# Fitting a minibinder to a reactive intermediate/imine deaminase

The surface this minibinder covered was a patch of helices and adjoining loops, where leucine, isoleucine and aromatic side chains lay among charged ones. It belonged to a reactive intermediate/imine deaminase from Asticcacaulis. All structures and binding outcomes here came from computation, and none was measured.

Target sequence: MAPTSTTDIAYWPYDFDLPASEAVSTGGILHLSGHIGDDDDGNVPDTLAEQTEQMMRNVAASLKTVGATFDDVFKCRLMLTDIGRLEEVFEIYRLYFKPLCLPVCTTFGISALAYGAQVEIEVSLKNVK

Starting binder: GRSLVRAEVLEEDPETRIATARIEMVYGKAKVGDIVTVDLRDAVTWPDADDPAPRIPVVWVPD

This is the structural model for those sequences.
């Protein structure tokens, strides 16, 4: 689906009714909405490792929608409800990037996330279209 | 258990999407360099920007 554009901003809407775009771009940068590790039924897996893997699958799907891959990503923000478990998240997260081409990353703890999720990621990438 | 691996596809059956792949990176007990059989339908895959011919699956494999 082609994006909707207004004043040099392009929008990729969700297929469902959510008050956010799946992605927007302006200039050379494309921003994805945040992702948690929910499945197609809206359920999050029981463990942080499974949630992290599912979260990255969900990012991959959004990247595909905008015609991009993980190789285009330059910035991530990771939000954890338990910041003490960051190493476990990073051990999975790093599998999706080349070792010498890791995006910049800010990580922080927060009190809660939607649907009881333990981890959420916000991704920015170079605009490939 | 199981491990999550990033692996390089060596051979793929295009009808079944079953592939052999060499492990490059691991979360878990599996070892870098091992050859595993993976179902690419279960994997996150994308073309490699530097070499678009091989795909780089990330997928759970048994320990």
């Amino acid at each position: 689906m082609a994006p909707t554009s207004t004043t040099d901003i392009a929008y990729w809407p969700y297929d469902f009714d959510l008050p956010a775009s799946e992605a927007v771009s302006t200039g050379g940068i494309l921003h994805l909405s945040g992702h948690i590790g929910d499945d197609d039924d809206g359920n999050v897996p029981d463990t942080l490792a499974e949630q992290t893997e599912q979260m990255m699958r969900n990012v991959a799907a959004s990247l595909k929608t905008v015609g991009a891959t993980f190789d285009d990503v330059f910035k991530c923000r990771l939000m954890l409800t338990d910041i003490g478990r960051l190493e476990e998240v990073f051990e999975i997260y790093r599998l999706y990037f080349k070792p010498l081409c890791l995006p910049v990353c800010t990580t922080f703890g927060i009190s809660a996330l939607a649907y009881g999720a333990q981890v959420e990621i916000e991704v920015s990438l170079k605009n490939v279209k | 258990g199981r491990s999550l691996v990033r692996a390089e596809v060596l051979e793929e059956d295009p009808e079944t999407r079953i592939a052999t792949a060499r492990i490059e990176m691991v979360y878990g007990k599996a070892k870098v360099g091992d050859i595993v059989t993976v179902d690419l339908r279960d994997a996150v895959t994308w073309p490699d920007a530097d070499d678009p011919a091989p795909r780089i699956p990330v997928v759970w494999v048994p320990d």

The binder met the target mainly with its strands. Its L4, M25, Y27, V44, W46 and V58 lay over and around the target's I92, L95 and Y96, while its R2, R6, D42, D48 and W60 made polar contacts. Each step tested substitutions against the working design, meaning the best one so far, and they were carried forward only if they improved on it.

## Step 1: L4Y/D48L

L4Y/D48L was computed to be highly unfavorable. In the binder's first strand, L4 had nestled against target E53, I92 and L95, while loop residue D48 had formed a salt bridge with target K98. The variant could not be placed reliably. Tyrosine may have been too bulky, and leucine could not pair with a charge, but the effects were inseparable.

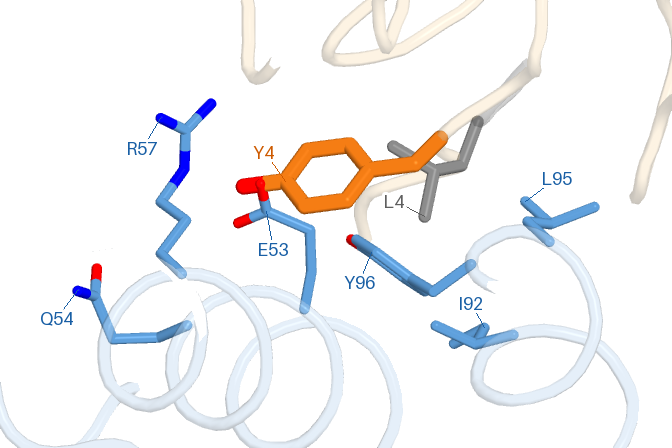
L4Y overlaid on the earlier pose, with the old side chain gray, the new one orange, and target residues including E53, I92 and L95 blue. The close-ups each come from a single predicted structure, whose polar contacts are dashed; the text counts only contacts that most of the models share.

## Step 2: V44F/D50H

With V44F/D50H, the design was expected to be a much weaker binder. V44, in the fourth strand, had rested on target R57 and Y96; phenylalanine kept Y96 but traded R57 for A60 and F70. The new loop histidine reached target A68, where aspartate had had no regular partner. Binder W46 shifted from target T69 toward F97 and K98, and binder W60 picked up target E50. The added contacts may have come at the price of a disturbed fit.

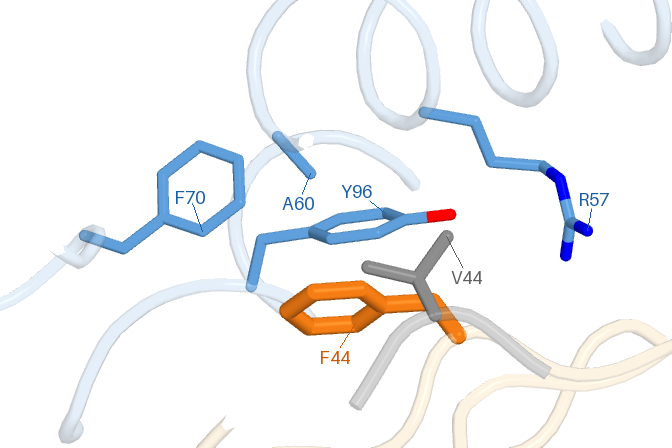
V44F beside target R57, A60, F70 and Y96.

## Step 3: R2V/Y27D

By the model, R2V/Y27D was far less likely to bind. It removed the first strand's salt bridge to target E50 and the second strand's ring against target A49, E91 and I92. No dependable binding geometry emerged. An aspartate near target E91 could have been repelled, though the lost arginine might have mattered as much.

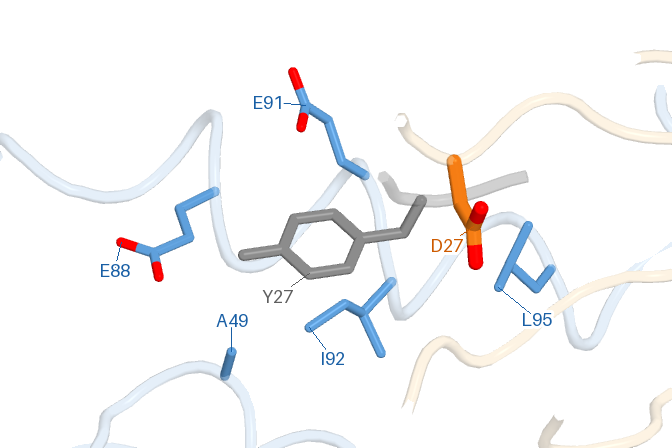
Y27D superimposed on the earlier pose, near target A49, E91 and I92.

## Step 4: Y27P/D50S

Y27P/D50S was greatly inferior by the score, and its placement was uncertain. The binder's D50 had no lasting target contact, so suspicion fell on the proline, which removed the ring from target I92 and its neighbors. Proline also lacks the backbone hydrogen that strands use to pair.

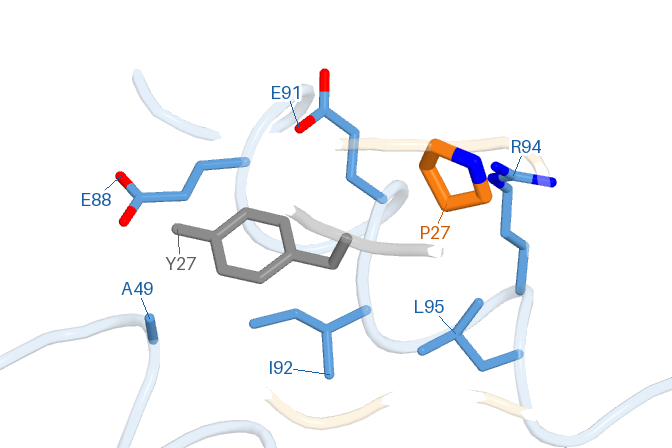
Y27P laid over the earlier pose, with target A49, E91 and I92.

## Step 5: L4N/V26G

The pair L4N/V26G was expected to reduce affinity sharply. Asparagine put a polar amide where leucine had met the target's oily I92 and L95. Binder V26 had only grazed target R94 and L95, but glycine could have loosened the second strand. With no trustworthy complex to inspect, both explanations remained guesses.

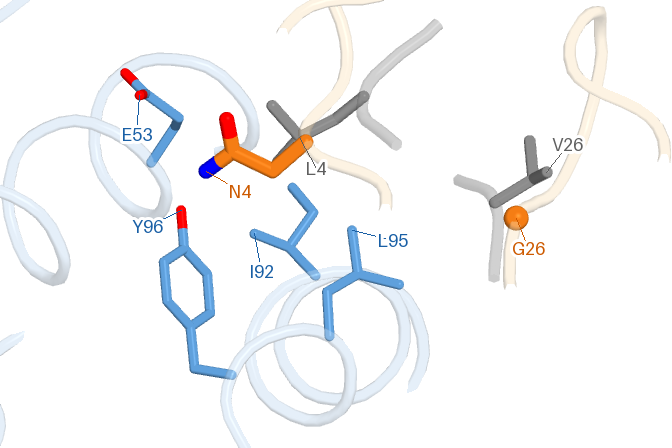
L4N/V26G mapped onto the earlier pose, beside target E53, I92, L95 and Y96.

## Step 6: Y27E/A43Q

Y27E/A43Q made binding much less likely, according to the model, which settled on no clear arrangement. Glutamate replaced the aromatic ring with a negative charge near target E91, plausibly a poor trade. The binder's loop residue A43 had lightly touched target R57, and glutamine's share of the result was unknown.

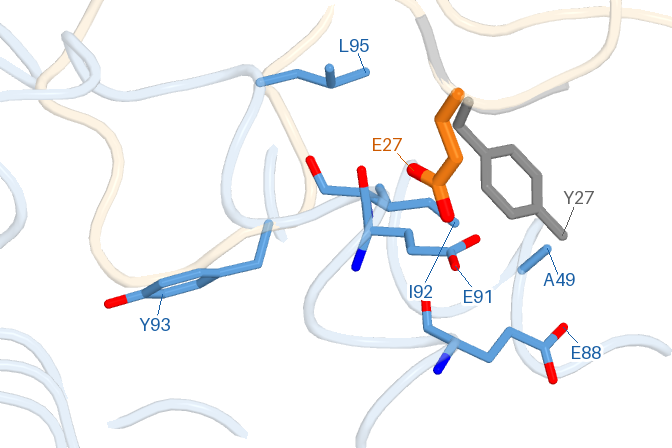
Y27E set on the earlier pose, near target E88, E91 and I92.

## Step 7: I35V/T45V

I35V/T45V was computed to be favorable and became the working design. Neither position, in the third and fourth strands respectively, held a steady target contact before or after, so the contacts did not explain the gain. Valine suits strands, and either substitution might have helped the fold. In this design, binder D48 merely brushed target K64, and binder R6 bonded to the backbone of target L95 but no longer F97.

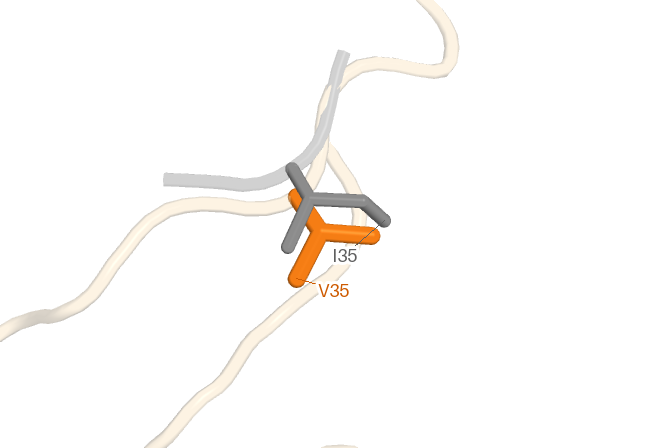
I35V, with no target residue near enough to draw.

## Step 8: L4F/R6S

A large drop in affinity was expected from L4F/R6S, both in the first strand. R6 had lain against target L95 as well as bonding to its backbone, and serine might have fallen short. Phenylalanine kept position 4 hydrophobic but may have crowded target I92 and L95. The modelled complex was too uncertain to say.

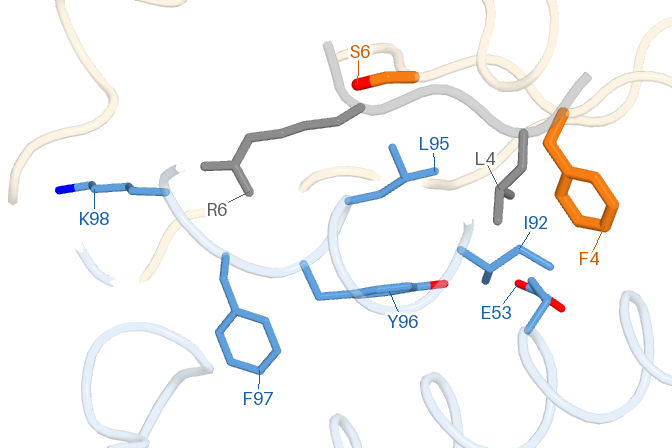
L4F/R6S overlaid on the earlier pose, with target E53, I92, L95 and F97.

## Step 9: Y27Q/D48Y

By the score, Y27Q/D48Y was far inferior to the working design. Glutamine still touched target E91 and I92 but lost target A49. The loop's new tyrosine leaned on target K98, where aspartate had skimmed K64. One reading was that a flexible amide could not replace a broad ring, although D48Y may have carried its own cost.

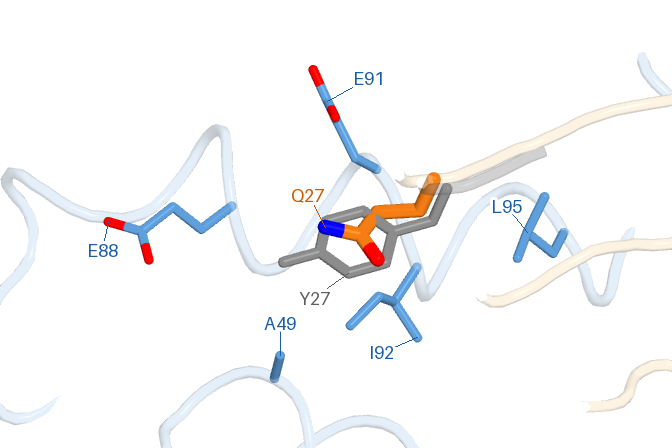
Y27Q among target A49, E88, E91, I92 and L95.

## Step 10: V5Y/Y27F

V5Y/Y27F was expected to give a far weaker binder, and the model could not position it with confidence. Phenylalanine removed only the hydroxyl from the ring that had covered target A49, E91 and I92. In the first strand, a large tyrosine replaced a valine that had scarcely met target L95. Either the missing hydroxyl or the new bulk could have been responsible.

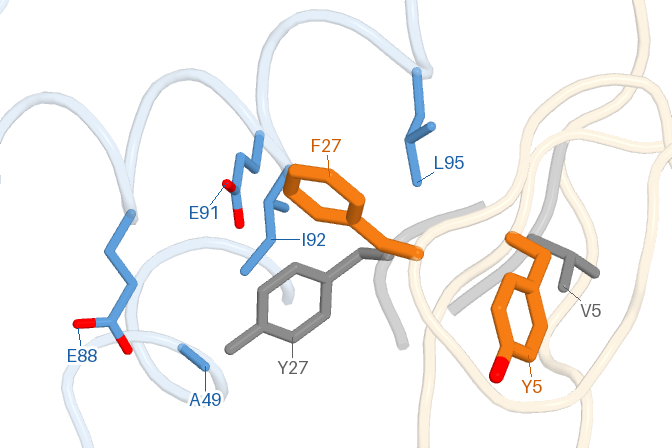
V5Y/Y27F superimposed on the earlier pose, near target E91, I92 and L95.

## Step 11: R6W/M25I

The model found R6W/M25I strongly unfavorable and offered no reliable placement. Binder R6 had engaged target L95, and the second strand's M25 had stretched across target R94 and L95. Both were long, flexible side chains, and a rigid indole and a branched isoleucine may have followed that surface less well.

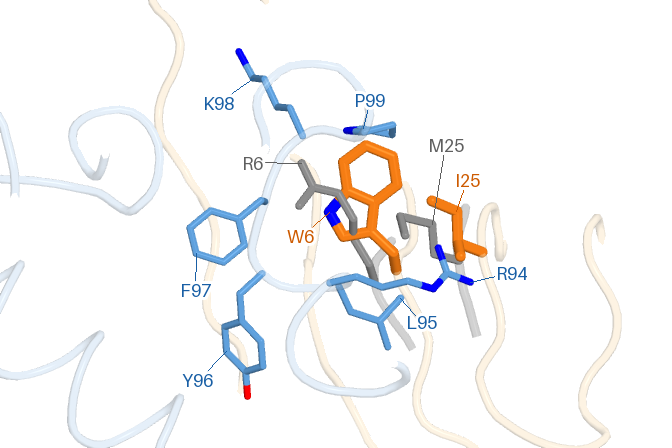
R6W/M25I beside target R94, L95, F97 and P99.

## Step 12: R6H/D48E

R6H/D48E was predicted to reduce affinity greatly. Yet histidine preserved both the packing against target L95 and the hydrogen bond to its backbone. Glutamate gave up only a faint touch on target K64, and binder M25 gained target P99. These small contact changes did not account for so large a loss.

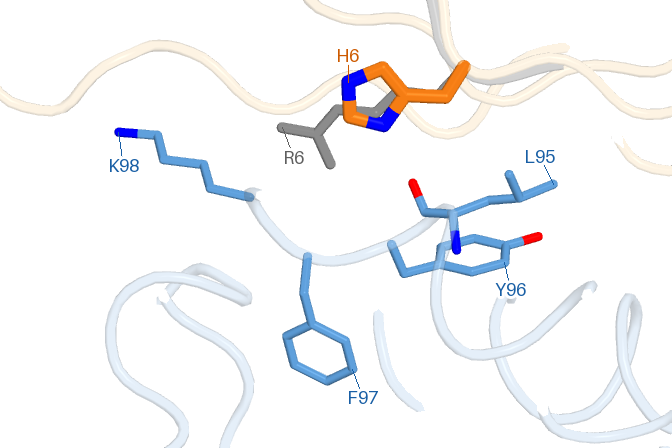
R6H with target L95, Y96, F97 and K98.

## Step 13: R6N/V26A

The R6N/V26A variant was much less likely to bind, by the model. Asparagine retained arginine's interactions with target L95, and alanine sat at the fringe of target R94 and L95. Elsewhere, binder Y27 gained packing and a hydrogen bond with target E88, while binder W46 left target T69 and F70 and bonded to the L95 backbone. Losing that tryptophan packing may have outweighed the new bonds.

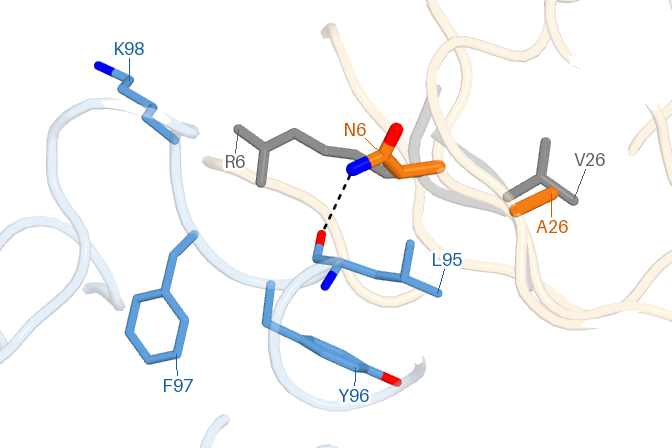
R6N/V26A near target L95, Y96, F97 and K98.

## Step 14: R6E/M25Q

R6E/M25Q came out heavily unfavorable in the computation, with no convincing bound arrangement. Glutamate reversed the charge and could not donate arginine's hydrogen bond to the backbone of target L95. Glutamine offered a polar end where methionine had covered target R94 and L95. Either could have weakened the modelled grip there.

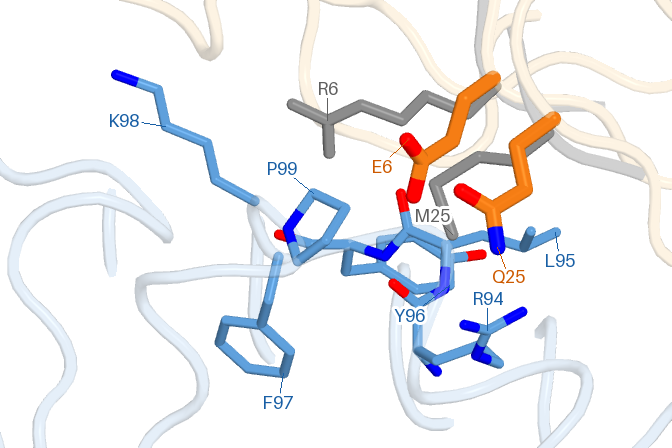
R6E/M25Q laid over the earlier pose, beside target R94, L95 and F97.

## Step 15: L4Q/V44G

A much weaker binder was expected from L4Q/V44G. Glutamine brought polarity to leucine's place against target I92 and L95, and glycine deleted the side chain that had met target R57 and Y96. The variant's position was unresolved, but thinner hydrophobic packing was a reasonable suspect.

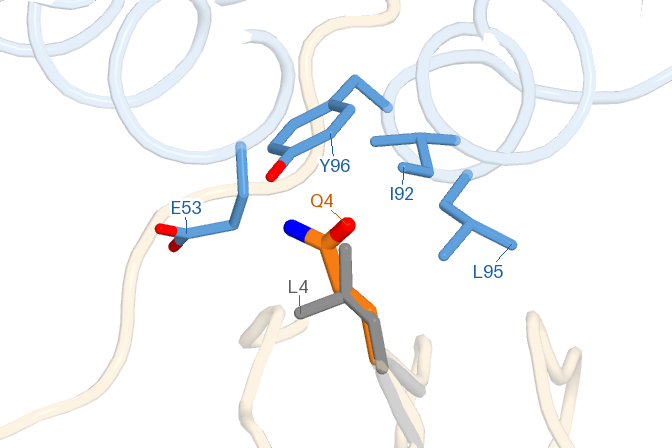
L4Q mapped onto the earlier pose, with target E53, I92, L95 and Y96.

## Step 16: R6L/W60Y

R6L/W60Y was inferior by the score, by a wide margin, and left the binding mode in doubt. Leucine's side chain could not hydrogen-bond to the backbone of target L95. In the fifth strand, W60 had both pressed against and bonded to target E53, a double role that the smaller tyrosine might not have reproduced.

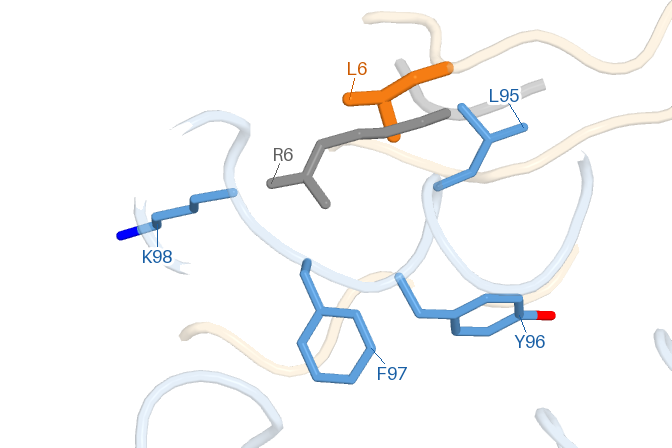
R6L next to target L95, Y96, F97 and K98.

## Step 17: D42K/A43T

The loop substitutions D42K/A43T were expected to lower affinity substantially. The backbone of binder D42 had hydrogen-bonded to target R57, whereas lysine made only glancing contact, as position 43 did before and after. Binder W46 lost target T69 and binder W60 lost its bond to target E53, although binder Y27 gained target E88. A positive charge near that arginine may have nudged the interface out of alignment.

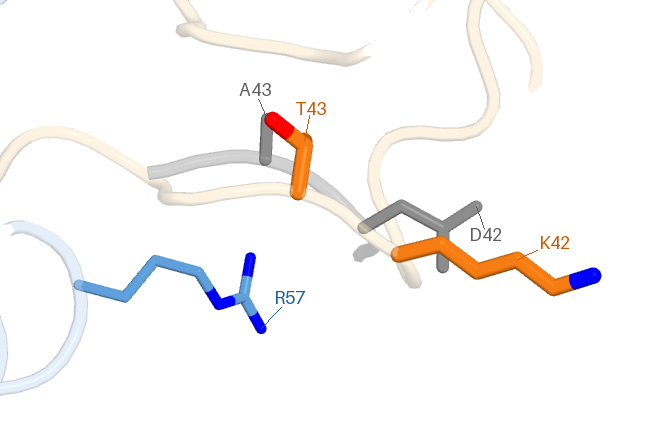
D42K/A43T beside target R57.

## Step 18: A49S/P57V

A49S/P57V was expected to enhance affinity, and both substitutions were kept. Neither binder position 49, in a loop, nor 57, in the fifth strand, made persistent contact with the target in either design. Replacing proline might have steadied the strand carrying binder V58 and W60, but the contacts offered no explanation, and serine could have contributed too.

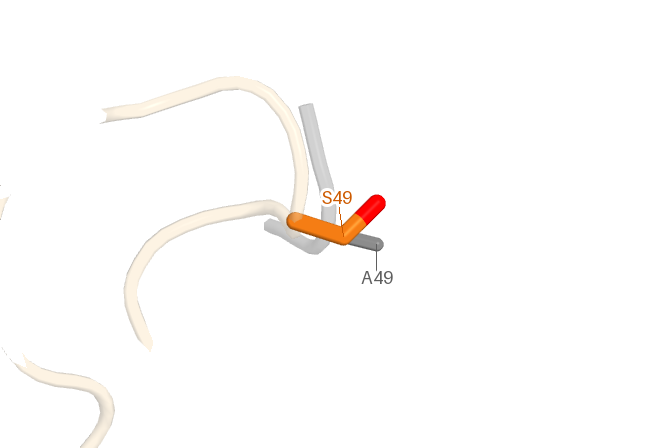
A49S in the binder, with no target residue close enough to show.

## The final design

The best design carried I35V/T45V/A49S/P57V. It was far superior to the start by the score, and its interface was confidently predicted. The contacts largely matched the original ones, although binder V44 also reached target A60, and the bonds from binder D48 to target K98 and binder R6 to target F97 were absent.

Final binder: GRSLVRAEVLEEDPETRIATARIEMVYGKAKVGDVVTVDLRDAVVWPDSDDPAPRIVVVWVPD

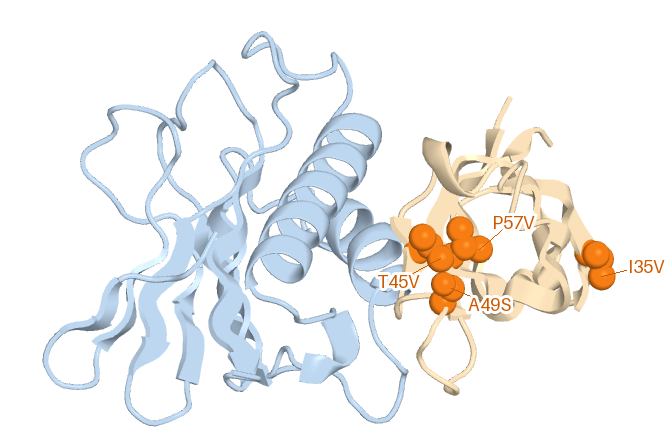
The whole final complex, with the target pale blue, the binder pale orange, and side chains that differ from the start as orange spheres.

## What this target wants

The predictions favored hydrophobic cover for the target's I92, L95 and Y96. On the binder, that meant leucine at 4, flexible methionine at 25, tyrosine at 27, compact valines at 44 and 58, and tryptophan at 46 reaching target T69 and F70. Around this center, the favored design paired binder R2 with target E50, binder R6 with the backbone of target L95, the backbone of binder D42 with target R57, and binder W60 with target E53.

The predictions argued against aromatic or polar replacements at binder position 4, phenylalanine or glycine at 44, lysine at 42, and every replacement tried at 6, 25 and 27. Because substitutions always came in pairs, none of these warnings was isolated, and V58 was never varied. Extra contacts alone were a poor guide. What the model favored was keeping the interface side chains while changing positions away from the target, mostly to valines in strands.